# Side-chain changes in a minibinder against a bacterial DUF5615 domain-containing protein

An arginine on a β-strand distinguished this site on the bacterial DUF5615 domain-containing protein, meeting both aromatic rings and carboxylates of a 63-residue helical minibinder. All structures and binding effects were computed, so they are plausible estimates rather than measurements.

Target sequence: MKIKLDENMPAGLVKVLGNLGHDVVPVPDEGLGGRGDLEIWEAAQRVGRFLITQDLDFSDVYRYKPGTHNGIMVVRLRSPGRLALLEKVREIFQTEDTSKWRGSFIVLTDRKIRIRTPQAANAEN

Starting binder: QRRLEEFRSADDLFWYFFDLVAGSPRATARLLDAVFEVDDAQDDDEEDMRRMYEAFSAIAAQQ

Structure prediction before any mutation:
């Protein structure tokens, strides 16, 4: 899966998720570190990347509707250090079936992963 | 607003209120902070579901 890591995610995830077979790119490597959320978002969508972020601006489902993008995971841990973030995201990629994540909106907390797929978001009709 | 007994699971209740506060990063942050206290809520435990519902309802009402 093609993945974009927001700038506050641990850089070690590039190698860890790469070893799992994913194509992972962090924000600072593209010269976008001083740019706004819109440019980060547009760059990820242009290449079809799943976004992993801690920024709650991406949690607005009316702006980022499931099925209209390549997927978003918002990570919210009680104690979000670099090691905790790395270990939690690594664990989830190792234990979950990521095939349904494309176009989904995902909230990852310490004890649960909550996934809203495009089909679940539009269950009527 | 849906009543507590209309929710089939803790995750259904979570997504309902998550949608109610969407568009406010501040309210979303407060809702996710409240999740730290209820992440182990059991779907068949009436008190767990009530605590979750009351916490999320209070956050939504402030919006």
């Amino acid at each position: 899966m093609k993945i974009k890591l927001d700038e506050n995610m641990p850089a070690g995830l590039v190698k860890v998720l790469g070893n799992l077979g994913h194509d992972v790119v962090p924000v600072p490597d593209e010269g976008l570190g001083g740019r706004g959320d819109l440019e980060i978002w547009e760059a990820a969508q242009r290449v079809g990347r799943f976004l992993i972020t801690q920024d709650l601006d991406f949690s607005d489902v009316y702006r980022y509707k499931p099925g209209t993008h390549n997927g978003i995971m918002v990570v919210r841990l009680r104690s979000p250090g670099r090691l905790a973030l790395l270990e939690k995201v690594r664990e989830i990629f190792q234990t979950e079936d990521t095939s349904k994540w494309r176009g989904s909106f995902i909230v990852l907390t310490d004890r649960k992963i909550r996934i809203r797929t495009p089909q679940a978001a539009n269950a009527e009709n | 607003q849906r009543r507590l007994e209309e929710f089939r699971s803790a995750d259904d209740l979570f997504w309902y209120f998550f949608d109610l506060v969407a568009g406010s990063p501040r309210a979303t942050a407060r809702l996710l902070d409240a999740v730290f206290e209820v992440d182990d809520a059991q779907d068949d435990d009436e008190e767990d579901m009530r605590r979750m519902y009351e916490a999320f309802s209070a956050i939504a009402a402030q919006q």

That arginine, target Arg114, packed against binder Phe14 and Trp15 and formed salt bridges with binder Asp11 and Asp39. Each candidate altered the working design, meaning the best binder up to that point.

## 1. Phe14 to Leu, Phe18 to Ser

Following these changes, the complex showed impaired predicted binding, and neither was kept. Binder Phe14 had covered target Val107 and Arg114, and Phe18 had covered target Ser59, Phe105 and Val107. Their smaller replacements only grazed the surface, probably leaving this hydrophobic patch less buried.

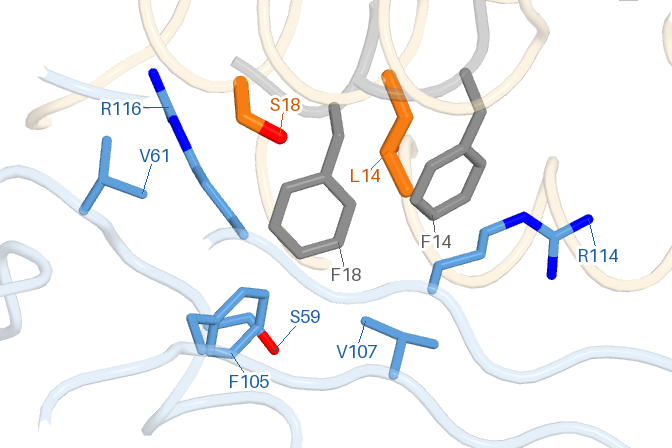
Phe14 to Leu and Phe18 to Ser (old side chains gray, new orange), with target Ser59, Phe105, Val107 and Arg114 in blue. Here and below, any dashes link polar atoms that lie close in one sampled model; a bond that most other predictions lack is treated as absent in the text.

## 2. Phe18 to His, Leu31 to Phe

Checked in silico, this pair looked like an upgrade and entered the working design. Binder His18 kept a ring against target Phe105, exchanged target Val107 for Val61, and hydrogen-bonded to the target Ser59 backbone. A polar ring may suit this edge of the patch. Binder Phe31 made no steady contact, although an indirect contribution remained possible.

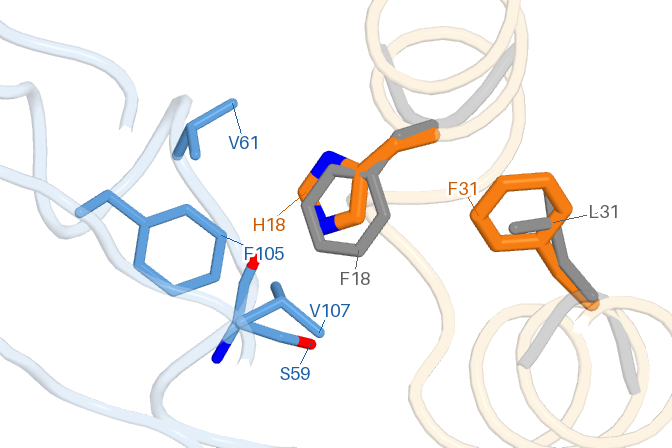
Phe18 to His and Leu31 to Phe, with target Ser59, Val61, Phe105 and Val107.

## 3. Thr28 to Phe, Phe36 to Trp

With these larger side chains, modelled binding got worse, and both were dropped. Binder Phe28 extended from target Leu56 onto Ser59, Phe105 and Val107. Binder Trp36, however, lost the packing on target Arg76 and Leu77 and a backbone hydrogen bond to Arg78, suggesting that the indole fitted poorly.

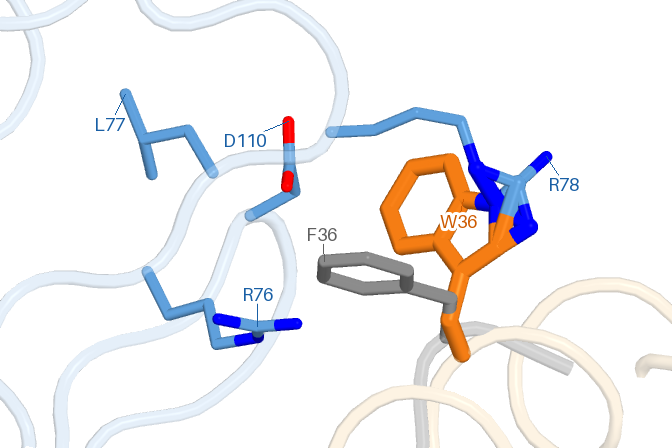
Phe36 to Trp, with target Arg76, Leu77, Arg78 and Asp110.

## 4. Phe14 to Tyr, Ala29 to Ser, Asp33 to Ala

When the binder carried these changes, its predicted affinity fell sharply, and none was retained. Binder Tyr14 lost target Val107, while target Arg76 lost both its salt bridge with binder Asp33 and its backbone hydrogen bond with Ala29. Losing these polar partners may have been costly, but the effects were not separated.

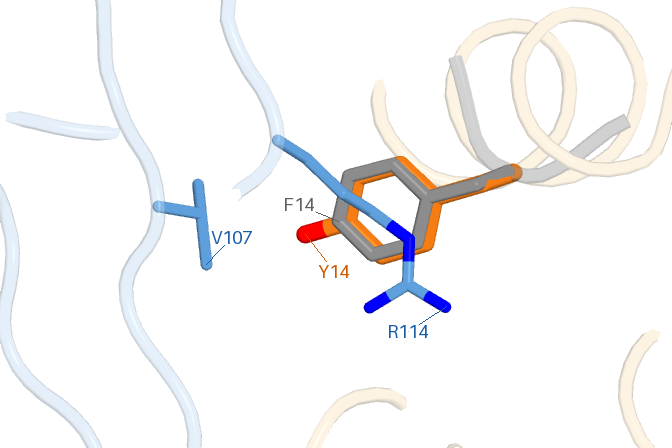
Phe14 to Tyr, with target Val107 and Arg114.

## 5. Phe14 to Ile, Ala29 to Ile

After these changes, computed binding was essentially unchanged, so the working design stood. Binder Ile14 kept target Arg114 but not Val107, and binder Ile29 traded the bond to target Arg76 for packing on Leu56. New hydrogen bonds, including one between binder His18 and target Arg116, may have compensated.

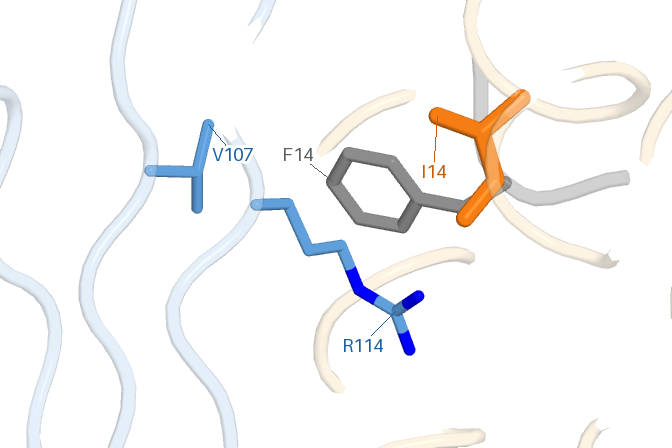
Phe14 to Ile, with target Val107 and Arg114.

## 6. Phe36 to Ile, Asp43 to Gly, Arg50 to Glu

Assessed computationally, this candidate appeared better and became the working design. Binder Ile36 gave up the backbone hydrogen bond to target Arg78 but packed on Thr109 as well as Arg76, Leu77 and Arg78. Binder Asp40 gained a salt bridge with target Arg78. The compact, branched isoleucine may have seated the second helix better, though the changes at binder positions 43 and 50, without steady contacts, could also have helped.

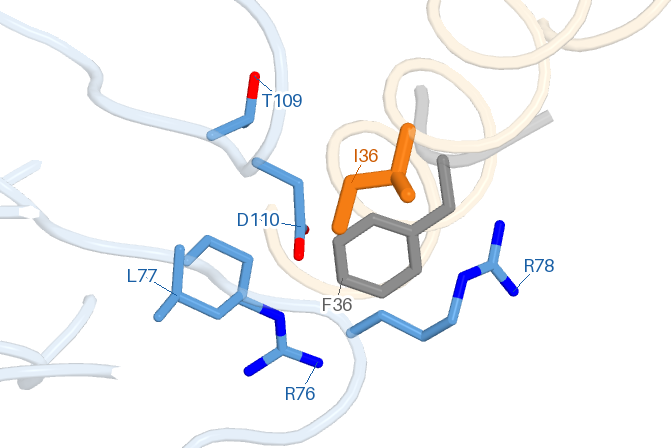
Phe36 to Ile, with target Arg76, Leu77, Arg78 and Thr109.

## 7. Ala29 to Arg, Asp40 to Ser

As for this pair, predicted binding worsened, and it was set aside. Binder Arg29 packed on target Leu56, which alanine had only brushed, and paired with target Asp57. Binder Ser40 lost the aspartate's salt bridges with target Arg78 and Arg111, which plausibly outweighed that gain.

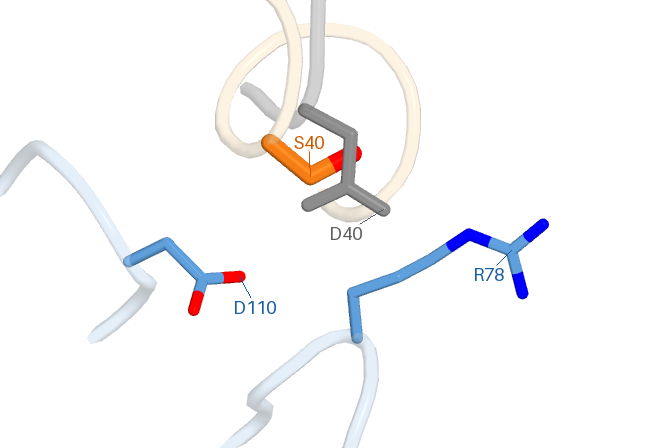
Asp40 to Ser, with target Arg78 and Asp110 and the old binder overlaid on the new pose.

## 8. Ile36 to Phe, Gly43 to Asp

With these starting residues restored, affinity was predicted to fall, so Ile36 and Gly43 stayed. Binder Phe36 recovered its backbone bond to target Arg78 but left Thr109, and binder Asp40 lost its salt bridges. Because Glu50 was still present, it seemed unlikely to explain the earlier improvement alone.

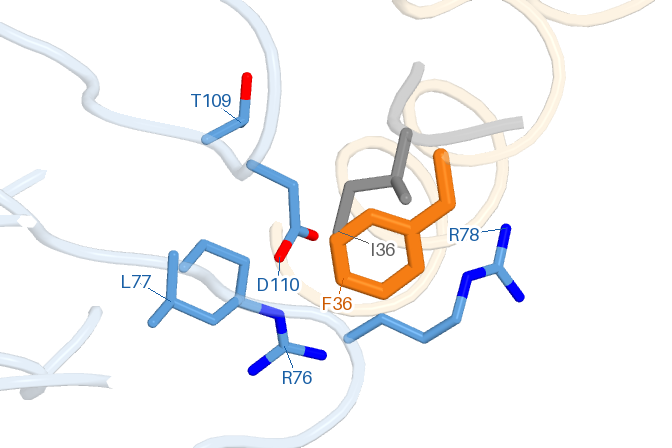
Ile36 to Phe, with target Arg76, Leu77, Arg78 and Thr109.

## 9. Phe14 to Ile, Leu32 to Met

Following these changes, the modelled complex bound about as well, and neither was adopted. Binder Ile14 again lost target Val107. Binder Met32 left target Arg76 and spread across Leu56, Ser59, Phe105 and Val107, its flexible chain perhaps replacing some lost packing.

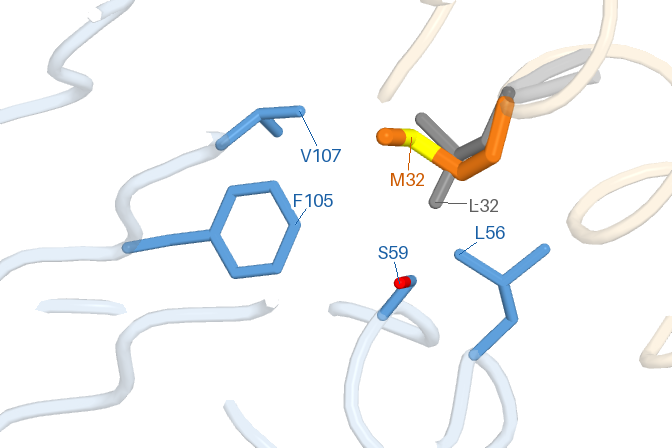
Leu32 to Met, with target Leu56, Ser59, Phe105 and Val107 and the old binder overlaid on the new pose.

## 10. Ile36 to Met, Asp39 to Ser

In silico, this pair looked like a downgrade and was discarded. Binder Met36 preserved the isoleucine's packing partners. Binder Ser39 reduced the salt bridge with target Arg114 to a hydrogen bond and lost target Thr109 and Arg111. Binder Glu37 and Asp40 also lost their salt bridges, pointing to poorer charge pairing.

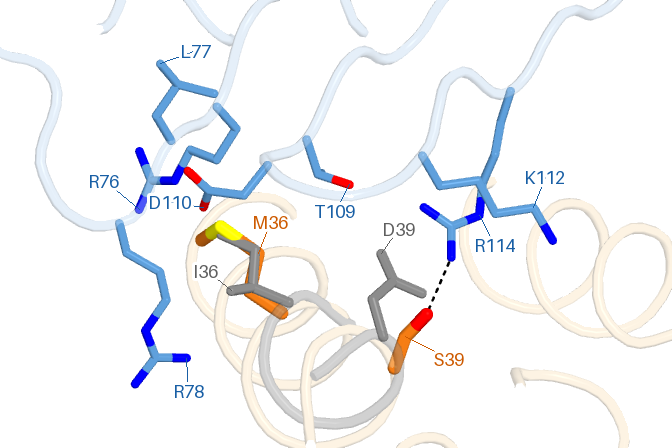
Ile36 to Met and Asp39 to Ser, with target Arg76, Arg78, Thr109 and Arg114.

## 11. Phe14 to Gln, Gln42 to Trp

Here, predicted binding got much worse, and the working design remained. Binder Gln14 hydrogen-bonded to target Arg114 but left Val107, while binder position 42 moved from target Arg111 to Lys112. Since Ile14 had lost the same valine contact without an overall penalty, glutamine's polarity or the bulky tryptophan seemed likelier causes.

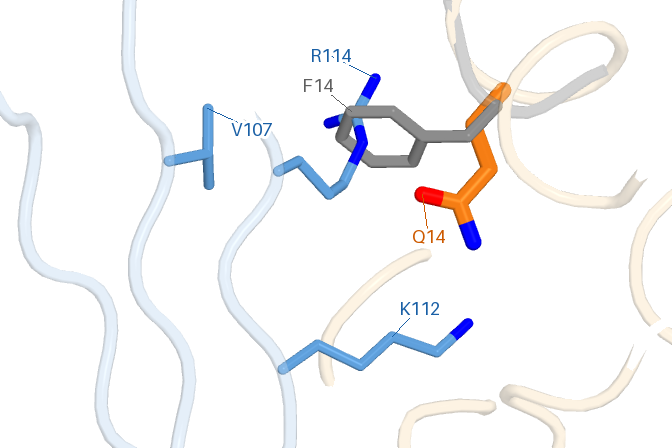
Phe14 to Gln, with target Val107, Lys112 and Arg114.

## 12. Ala22 to Lys, Pro25 to Trp

A binder carrying this pair was expected to lose considerable affinity and was not pursued. Binder Lys22 moved from target Tyr62 to Arg63. Binder Pro25 had rested on target Leu56 and Asp57, whereas tryptophan reached target Trp41, Leu56, Phe58 and Tyr64. The pose shifted and binder Trp15 lost target Val107, suggesting that the added bulk displaced established contacts.

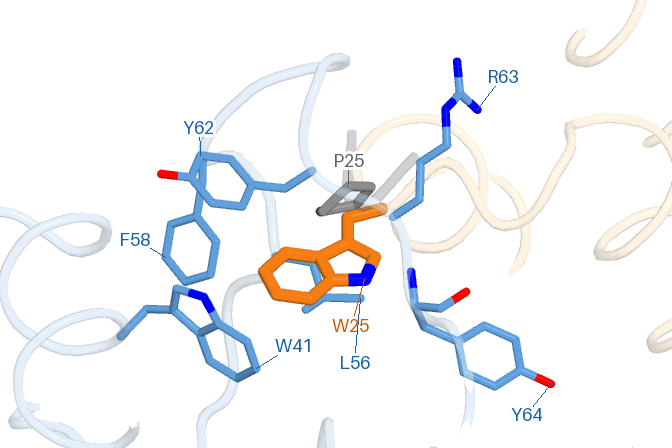
Pro25 to Trp, with target Trp41, Leu56, Phe58 and Tyr64 and the old binder overlaid on the new pose.

## 13. Thr28 to Asn, Gln42 to Leu

After these changes, computed binding was greatly impaired, and both were dropped. Binder Asn28 exchanged packing on target Leu56 for a hydrogen bond to Ser59, and binder Leu42 lost target Arg111. Binder Pro25 also came off target Leu56 and Asp57. The new polar bond apparently did not repay the lost packing.

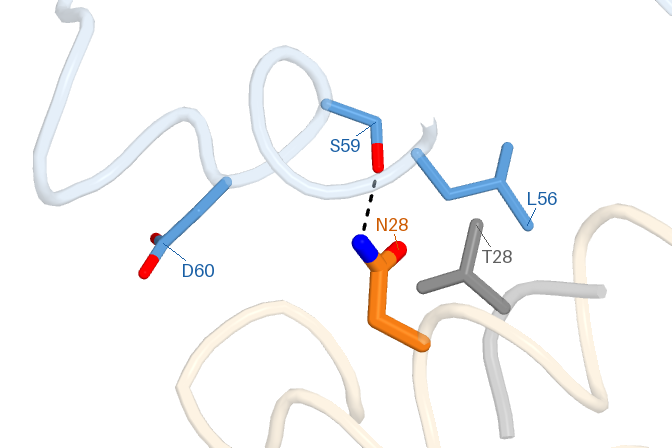
Thr28 to Asn, with target Leu56, Ser59 and Asp60.

## 14. Phe14 to Ala, Leu32 to Phe

Evaluated by computation, this candidate appeared weaker and was not kept. Binder Ala14 no longer reached target Val107 or Arg114. Binder Phe32 covered the same target residues as Met32 had, but binder Pro25 and Thr28 lost target Leu56. Either the vacated space or the rigid new ring could have been responsible.

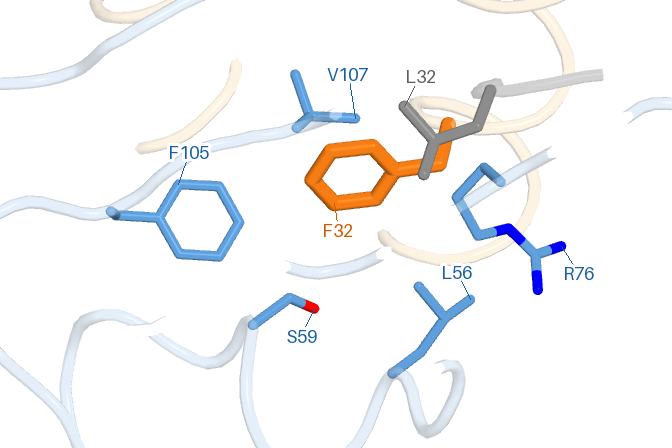
Leu32 to Phe, with target Leu56, Ser59, Arg76, Phe105 and Val107.

## 15. Glu46 to Arg, Glu54 to Ala

With these third-helix changes, predicted binding got better, and both joined the working design. Neither position touched the target steadily before or after, although target Lys112 switched its salt bridge from binder Asp11 to Asp48. The contacts did not clearly explain the gain.

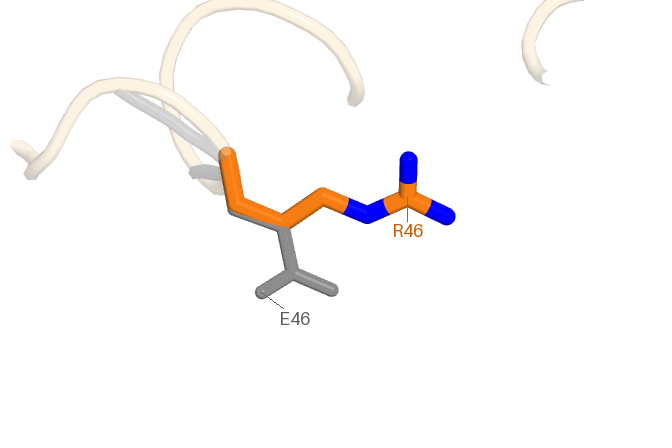
Glu46 to Arg, with no target residue close enough to be drawn.

## 16. Asp12 to Glu, Asp48 to Glu

When the binder carried these longer acids, its computed affinity held steady, and the aspartates stayed. Binder position 12 still made no steady contact. Binder Glu48 kept target Lys112 and reached Arg114, but binder Asp11 lost that arginine, so the exchange probably cancelled out.

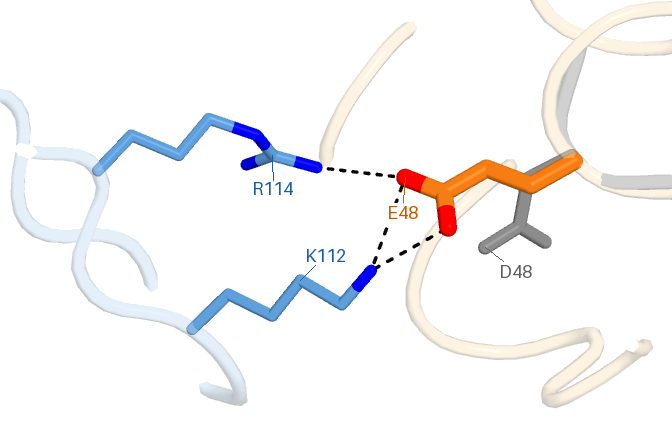
Asp48 to Glu, with target Lys112 and Arg114.

## 17. Leu32 to Gln, Glu37 to Lys, Asp39 to Ala

Following these changes, the complex showed far weaker predicted binding, and none was adopted. Binder Gln32 left target Arg76 and Val107 for Leu56. Binder Lys37 and Ala39 forfeited salt bridges with target Arg78 and Arg114, respectively. Lost nonpolar packing and a poorer match to this basic surface probably both contributed.

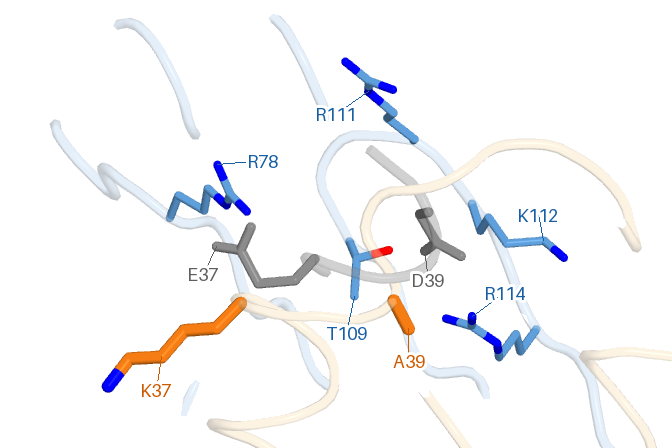
Asp39 to Ala and Glu37 to Lys, with target Arg78, Thr109, Arg111 and Arg114.

## The final design and what the predictions favored

Candidate 15 was the best overall and was predicted to be far better than the start. It carried Phe18 to His, Leu31 to Phe, Phe36 to Ile, Asp43 to Gly, Glu46 to Arg, Arg50 to Glu and Glu54 to Ala.

Final binder: QRRLEEFRSADDLFWYFHDLVAGSPRATARFLDAVIEVDDAQGDDREDMERMYAAFSAIAAQQ

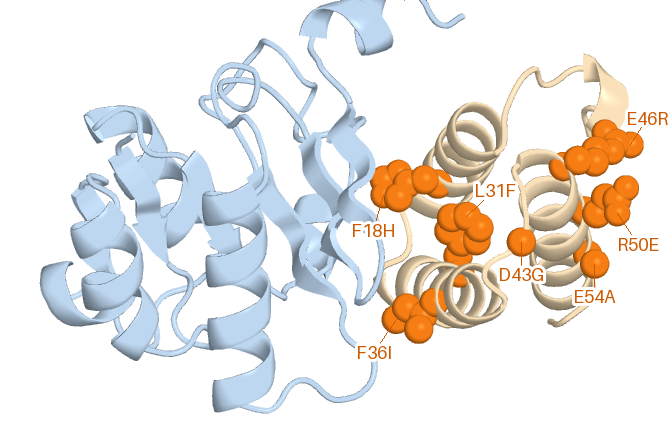
The final complex, with the target pale blue, the binder pale orange and side chains that differ from the start as orange spheres.

On the binder's first helix, the predictions favored nonpolar cover for target Phe105, Val107 and Arg114, supplied by Phe14 and the never-varied Trp15. Isoleucine appeared tolerable at position 14, and histidine at 18 combined a ring with a hydrogen bond. On the second helix, moderate size was favored: binder Pro25 and Thr28 against target Leu56, binder Leu32 against target Arg76 and Val107, and binder Ile36 beside target Leu77 and Thr109.

Around this core, the predictions favored acids at binder positions 11, 19, 33, 37, 39, 40 and 48, facing target Arg76, Arg78, Arg111, Lys112, Arg114 and Arg116. Because changes always came in groups, these individual preferences remained inferences. Taken together, the predictions argued against removing the second helix's interface acids, placing polar or very small residues at 14, and adding bulk or hydrogen bonds around 22, 25, 28 and 36 at the expense of existing packing.